# A nanobody against precorrin-2 dehydrogenase

The surface covered by this nanobody comprised a short strand, the loop that follows it and parts of several helices. It belonged to a precorrin-2 dehydrogenase from Nitrososphaerota, possibly a single domain of the enzyme.

Target sequence: MATTTDKVLNRKIVEKARKMKSYAYASDDPEISDFSHPSVINIADTVQVGISTGGSSPAMARKIKIKTESFLKKNISSEDIYQIKLQKFARIEAKQVLSTQLDRKKFLYGVMNDKRVKGLLKEGKYKMAQGRVKKMLRKLT

Starting nanobody: QVQLQESGGGLVQPGGSLRLSCAASGTIDSSYDMGWYRQAPGKERELVASIWKKGFIFYAESVEGRFTISRDNVKNTLYLQMNSLKPEDTAMYYCRDLWSNSWGQGTQVTVSS

Structure prediction before any mutation:
Amino acid sequence: MATTTDKVLNRKIVEKARKMKSYAYASDDPEISDFSHPSVINIADTVQVGISTGGSSPAMARKIKIKTESFLKKNISSEDIYQIKLQKFARIEAKQVLSTQLDRKKFLYGVMNDKRVKGLLKEGKYKMAQGRVKKMLRKLT
Amino acid sequence: QVQLQESGGGLVQPGGSLRLSCAASGTIDSSYDMGWYRQAPGKERELVASIWKKGFIFYAESVEGRFTISRDNVKNTLYLQMNSLKPEDTAMYYCRDLWSNSWGQGTQVTVSS
Repeated sequence: MATTTDKVLNRKIVEKARKMKSYAYASDDPEISDFSHPSVINIADTVQVGISTGGSSPAMARKIKIKTESFLKKNISSEDIYQIKLQKFARIEAKQVLSTQLDRKKFLYGVMNDKRVKGLLKEGKYKMAQGRVKKMLRKLT
Repeated sequence: QVQLQESGGGLVQPGGSLRLSCAASGTIDSSYDMGWYRQAPGKERELVASIWKKGFIFYAESVEGRFTISRDNVKNTLYLQMNSLKPEDTAMYYCRDLWSNSWGQGTQVTVSS
């Protein structure tokens, strides 16, 4: 017998689920598998969103998951996914040359909001977006 | 729900080429976000190529310029053309809907001298 509660879901997934005002939860009903875990929406193994009804209704958890996934498919794009990957790159680069956490945060927000970066990501030009990040970083130093 | 089956893996020498195929039981047209992942022993799975709705394509830096993802809506098949293969490309390769939580059996690619 395997227990999957709590360990399947991490806190960043739970925060996104609460934002959508939905909690969905697998039931431990004897006619259903003997475990309890939230339904998880996965986006390119980069973003996870968990839904829990606290074990009250696996059928409703699935229904809410389907509704939530439909919303996310309309509102989260490839640009968002590759911005997350670019932010990791930018954080590593910024740590090498910007000494304070405040300066690094300002830089990362600058990258996130940069129209040239957004355009490059929409066109699938990730390597060029990395180059833009490096250029932006050089201007700060 | 679309079922996916990977094929086309094998043993190849460095510098060689392979073409992986991902056959779908249903339609995988331009409305689907699809990708190829790989996993070497003891390492995490990584997304190496993706093709998004509206046709946007992304590659991991390690494979850019060498790998090409494409899909054929008539054959309901996703492809990964892999050229200039390196020993580092040795892994189990999986195709997947980027929104799915499930994995197929994959197809093994081994690049050895």

Every structure and binding outcome here was computed, and none was measured. Residues are numbered sequentially along each chain, without an antibody numbering scheme. Each candidate was made from the best design so far, called the parent, and compared with it.

At the start, the binder's CDR3 loop lay along target residues Val40 to Asp45 and reached the helix bearing Glu69 to Lys73. Its CDR2 loop covered the region around the target's Ser78, Tyr82 and Gly124.

## The base of CDR3 and the CDR2 face

Once Arg96→Met was in the sequence, predicted affinity was lower. The binder's Arg96 had formed a salt bridge with the target's Asp45. Methionine is long but uncharged, so it could not replace that pairing, and no reliable binding pose emerged.

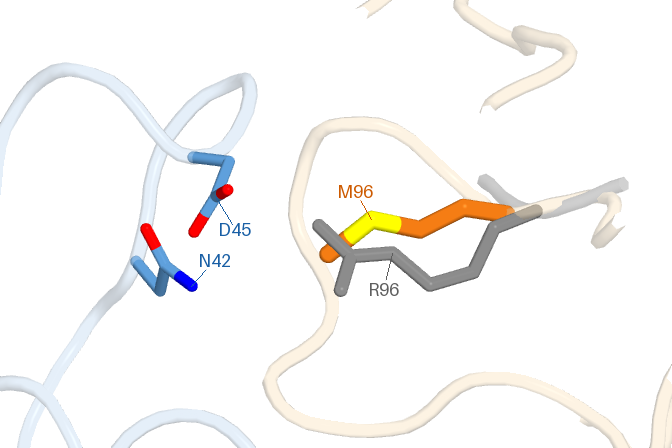
Arg96→Met near target Asn42 and Asp45, with the old side chain gray, the new one orange and target residues blue. These views use one predicted model apiece and draw its polar contacts as dashes; some don't hold up in repeat predictions, and the text doesn't count them.

With Arg96→Ser included, the binder was predicted to track the parent closely. Serine made no lasting contact, and the backbone hydrogen bond from binder Ser100 to target Asn42 disappeared. However, the binder's framework Arg45 now formed a salt bridge with the target's Asp45, which may have compensated. The starting design remained the parent.

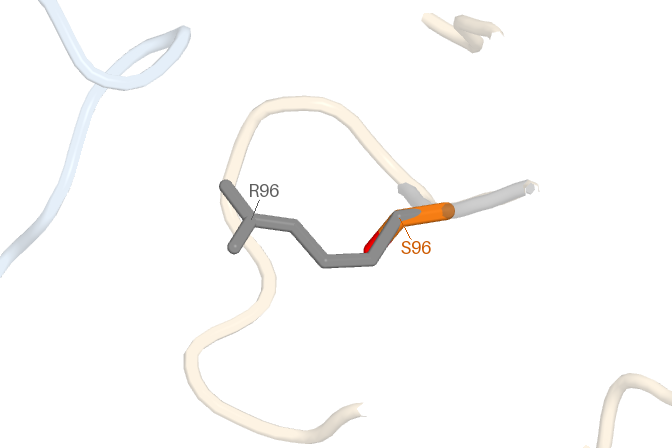
Arg96→Ser, with the old binder laid onto the new pose and no target residue close enough to draw.

The verdict on Phe58→Leu was likely worse binding. In CDR2, Phe58 had rested against the target's Ser78, Tyr82 and Gly124. Leucine kept the hydrophobic character but gave no dependable pose, suggesting that the flat ring mattered.

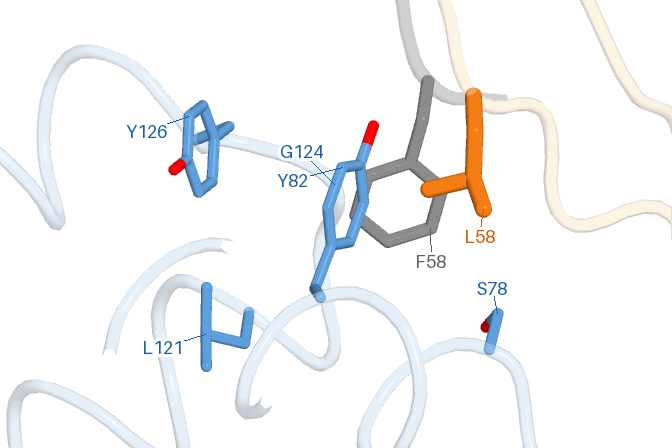
Phe58→Leu beside target Ser78, Tyr82 and Gly124.

As for Ile57→Val + Arg96→Ile + Leu98→Phe, the binder was predicted to hold the target far more loosely. Ile57 had only grazed target Gly124, whereas Arg96 had paired with Asp45, and Leu98 had both packed against Ala44 and joined it in a backbone hydrogen bond. The candidate could not be docked with confidence, and the loss could not be assigned to one mutation.

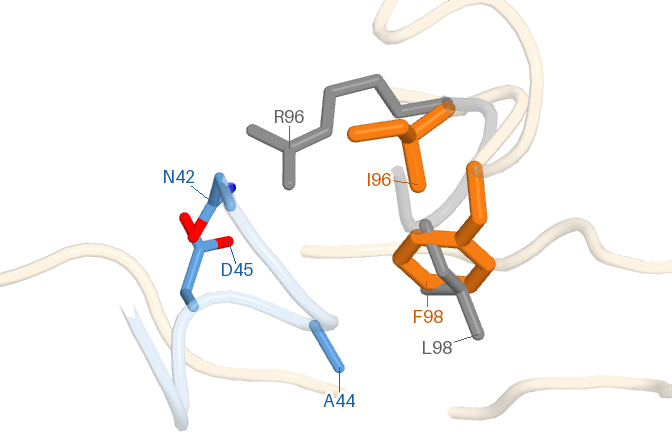
Leu98→Phe and Arg96→Ile, laid onto the parent's pose near target Asn42, Ala44 and Asp45.

## The CDR3 tryptophan and the flanking contacts

When Trp99→Asn was modeled, the complex was greatly destabilized. The binder's indole had lain among the target's Ile41, Ile43, Glu69, Leu72 and Lys73, spanning strand and helix. Small, polar asparagine presumably could not cover this largely hydrocarbon surface, and the pose became uncertain.

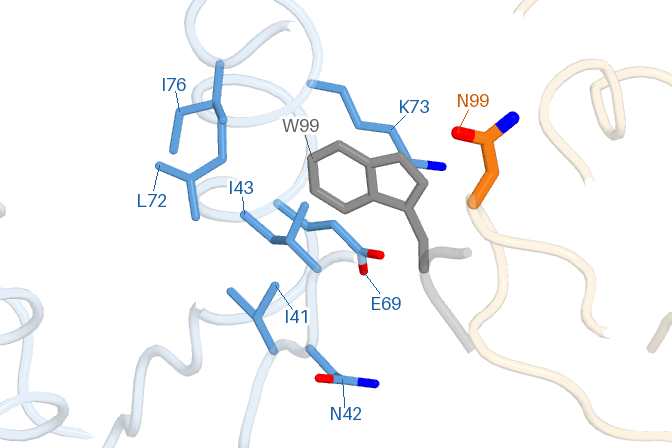
Trp99→Asn, laid onto the parent's pose among target Ile41, Ile43, Glu69, Leu72 and Lys73.

Once Phe58→Val + Leu98→Gly + Asn101→Ser were in place, computed affinity fell steeply. Each mutation shortened a contacting side chain: the ring against target Tyr82, the leucine against Ala44, and the asparagine bonded to the backbone of Val40. No credible pose remained, though the individual effects could not be separated.

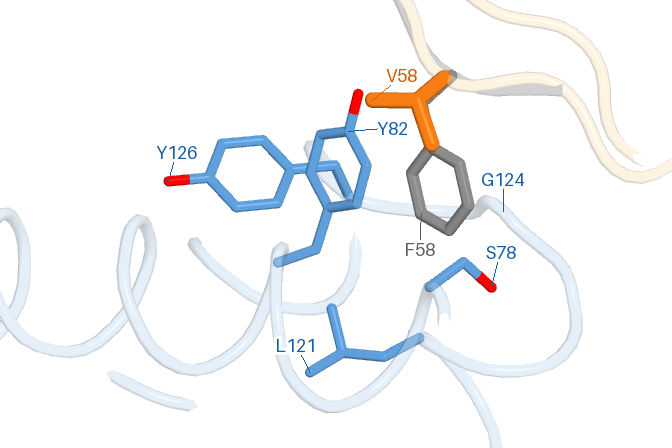
Phe58→Val, laid onto the parent's pose near target Ser78, Tyr82 and Gly124.

Carrying Phe58→Ile, the binder was expected to underperform the parent by a wide margin. Like leucine, isoleucine yielded no trustworthy pose. A branched aliphatic group seemed a poor substitute for a ring lying across the target's Ser78, Tyr82 and Gly124.

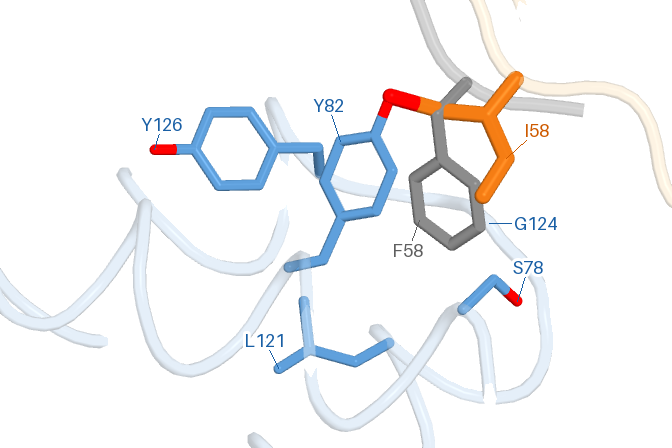
Phe58→Ile beside target Ser78, Tyr82 and Gly124.

In short, Arg96→Tyr meant likely much worse binding. The charge that had paired with target Asp45 was gone, and the complex did not settle convincingly. Perhaps tyrosine and methionine both obstructed the alternative pairing that little serine had allowed.

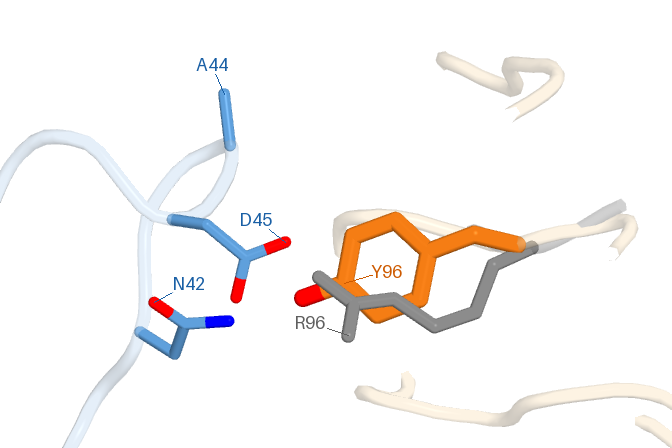
Arg96→Tyr, laid onto the parent's pose near target Asn42, Ala44 and Asp45.

## The edge of CDR2 and the end of CDR3

With Phe56→Glu, the binder was predicted to grip the target more tightly. The CDR2 phenylalanine had leaned on the target's Lys122, whereas glutamate hydrogen-bonded to Ser78. The binder's framework Glu64 also came against target Lys127. A polar group apparently suited this spot better than a ring, and the candidate became the parent.

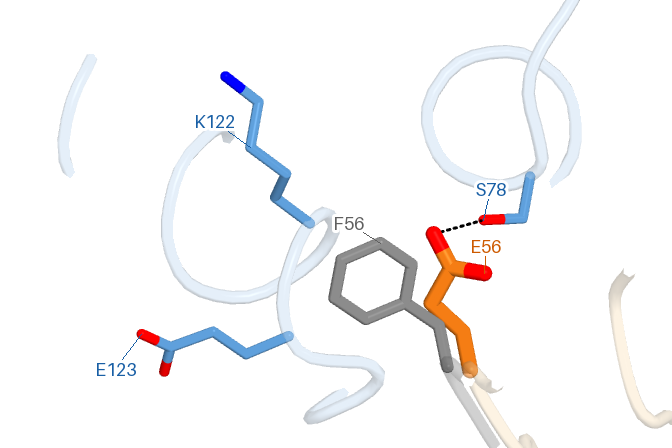
Phe56→Glu near target Ser78, Lys122 and Glu123.

When Glu56→Phe + Ile57→Phe + Trp99→Met were modeled together, the complex was strongly destabilized, with no secure pose. This candidate removed the new hydrogen bond to target Ser78, enlarged a residue that had only brushed Gly124, and replaced the indole beside Ile41 and Leu72 with a narrow chain. The tryptophan was a plausible culprit, but its effect was not isolated.

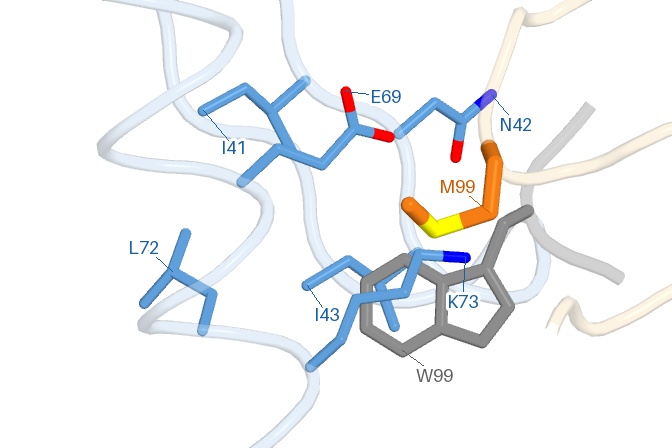
Trp99→Met among target Ile41, Ile43, Glu69, Leu72 and Lys73.

Once Asn101→Leu was introduced, predicted affinity was essentially unchanged. At the end of CDR3, a hydrogen bond to the backbone of target Val40 gave way to packing against Val40 and Asn42. The binder's framework Tyr37 also regained a hydrogen bond to target Asp45 that the starting design had made. The exchange seemed even, and the parent was kept.

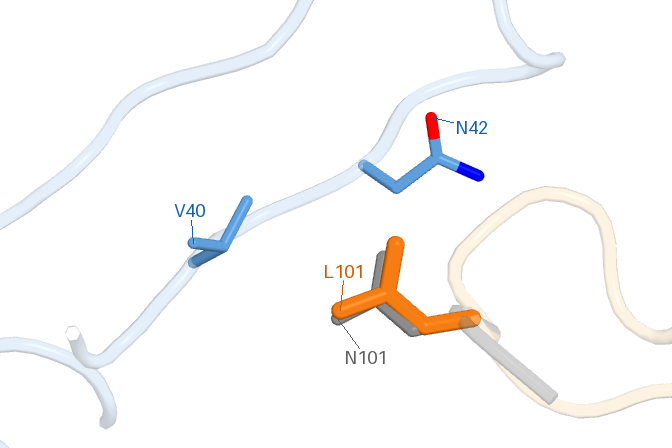
Asn101→Leu beside target Val40 and Asn42.

## The patch around Tyr82

With Phe58→Tyr included, the binder was expected to match the parent closely. The ring stayed against the target's Ser78, Tyr82 and Gly124, traded contact with Tyr126 for Leu121, and added hydrogen bonds to Ser78 and the Leu121 backbone. Binder Tyr37 bonded to the backbone of target Ala44, and Glu61 replaced Glu64 against target Lys127. The new bonds may only have repaid the cost of taking a hydroxyl out of water, and the parent stood.

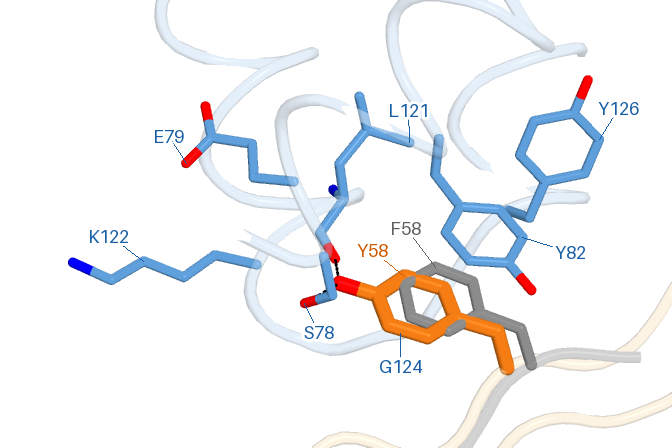
Phe58→Tyr near target Ser78, Tyr82, Leu121, Gly124 and Tyr126.

The verdict on Ser50→Met + Phe58→Ala + Ser100→Asn was likely far worse binding. The binder lost both the Ser50 hydroxyl that had bonded to target Tyr82 and the ring packed beside it. Ser100 had engaged target Asn42 through backbone, so the role of its side chain was less clear. No firm pose was found, and no mutation could be singled out.

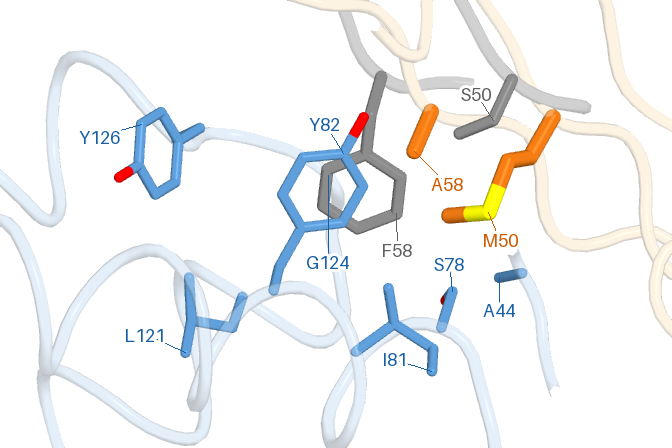
Phe58→Ala and Ser50→Met near target Ser78, Ile81, Tyr82 and Gly124.

As for Glu56→Lys + Phe58→Tyr + Asn101→Leu, the binder was predicted to bind more tightly. Lys56 gave up the hydrogen bond to target Ser78 for one to the backbone of Lys122. Tyr58 bonded to Ser78 and the Leu121 backbone, while Leu101 packed against Val40 and Asn42. Elsewhere, binder Tyr37 bonded to target Asp45, Trp52 met Ala44, and Glu61 met Lys127.

Tyrosine and leucine had each been neutral alone, but lysine was never tried alone, so the gain could be credited only to the combination. All three mutations passed into the new parent.

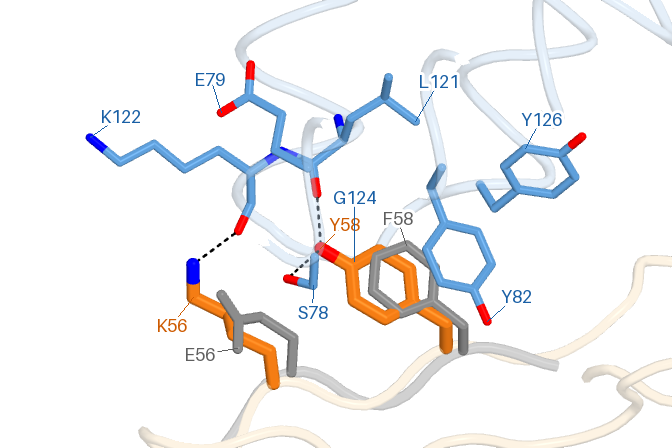
Phe58→Tyr and Glu56→Lys near target Ser78, Tyr82, Leu121 and Lys122.

## The target strand, its neighboring helices and CDR1

When Leu101→Ala was modeled, the complex was sharply destabilized. Alanine lost the packing against target Val40 and scarcely reached Asn42, and binder Tyr37 lost its hydrogen bond to target Asp45. Since asparagine and leucine had performed alike, this position seemed to need enough length to engage the strand, by either kind of contact.

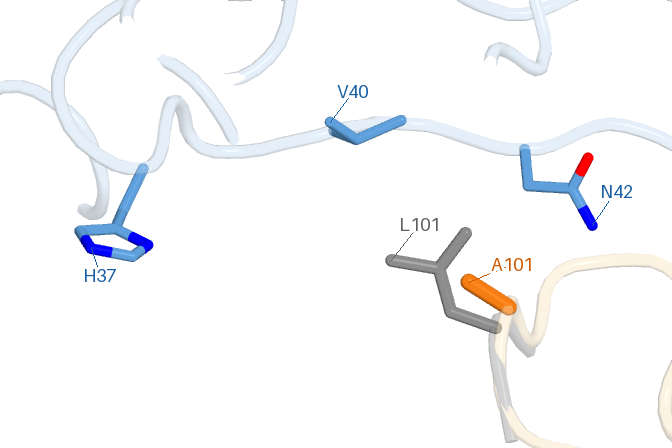
Leu101→Ala near target His37, Val40 and Asn42.

Once Trp99→Tyr was in the sequence, computed affinity was far lower. Even another aromatic residue gave no reliable pose. The broader, less polar indole was probably needed to span the site from the target's Ile41 and Ile43 to Leu72 and Lys73.

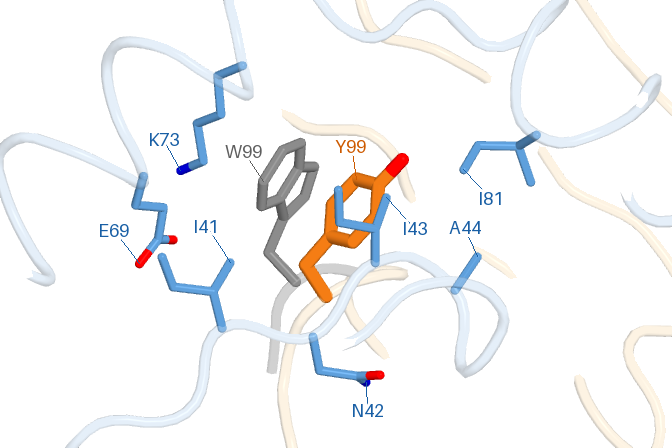
Trp99→Tyr, laid onto the parent's pose near target Ile41, Ile43, Glu69 and Lys73.

Carrying Ser50→Lys + Tyr58→Gln + Ser100→Leu, the binder was predicted to fall far short of the parent, and its placement was uncertain. A long cation replaced the serine bonded to target Tyr82, the ring at 58 was removed, and a bulkier residue took over the position bonded to target Asn42. The result fitted the earlier losses at 58 without isolating a cause.

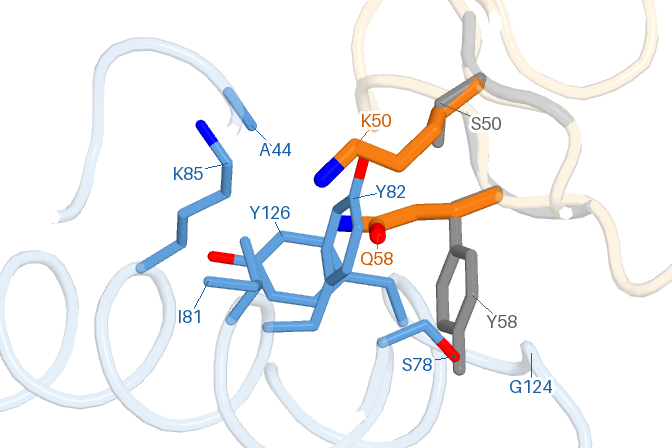
Tyr58→Gln and Ser50→Lys, laid onto the parent's pose near target Ser78, Tyr82 and Lys85.

In short, Met34→Leu meant likely better binding. Neither residue at this CDR1 position made a persistent contact with the target, so the contacts did not explain the gain. Position 34 usually points into a nanobody's core, and an effect on loop support was conceivable. The mutation was retained.

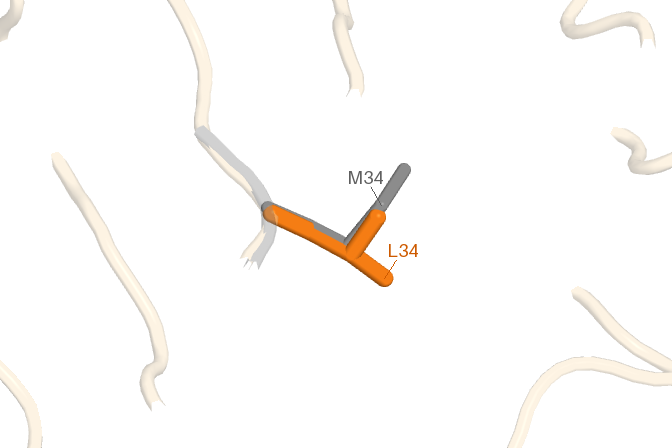
Met34→Leu, with no target residue close enough to draw.

## The interface as a whole

That candidate was the best overall, differing from the start by Met34→Leu + Phe56→Lys + Phe58→Tyr + Asn101→Leu. It was predicted to bind far better than the starting design, although confidence in its modeled interface was only moderate.

Final nanobody: QVQLQESGGGLVQPGGSLRLSCAASGTIDSSYDLGWYRQAPGKERELVASIWKKGKIYYAESVEGRFTISRDNVKNTLYLQMNSLKPEDTAMYYCRDLWSLSWGQGTQVTVSS

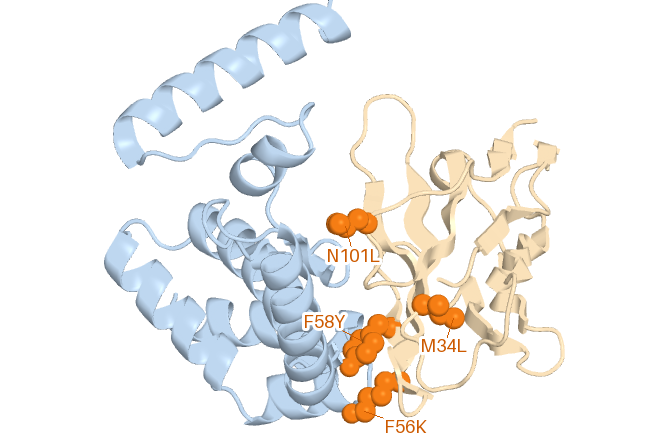
The final complex, with the target pale blue, the binder pale orange and side chains that differ from the start as orange spheres.

The predictions favored a binder built around two aromatic residues: tryptophan at 99, between the target's strand and the Leu72 helix, and phenylalanine or tyrosine at 58, against target Tyr82. They also favored a positive partner for target Asp45, supplied by Arg96, and a side chain at 101 long enough to engage target Val40. Position 56 did best with a polar residue able to hydrogen-bond, and both charges appeared in improved designs. Leucine was preferred to methionine at 34.

The binder's Tyr37, Ser50, Trp52, Leu98 and Ser100 completed the main interface, with Glu61 and Glu64 near target Lys127, but none was tested alone. The changes to avoid, by these predictions, were smaller side chains at 99, aliphatic ones at 58, alanine at 101 and large uncharged residues at 96.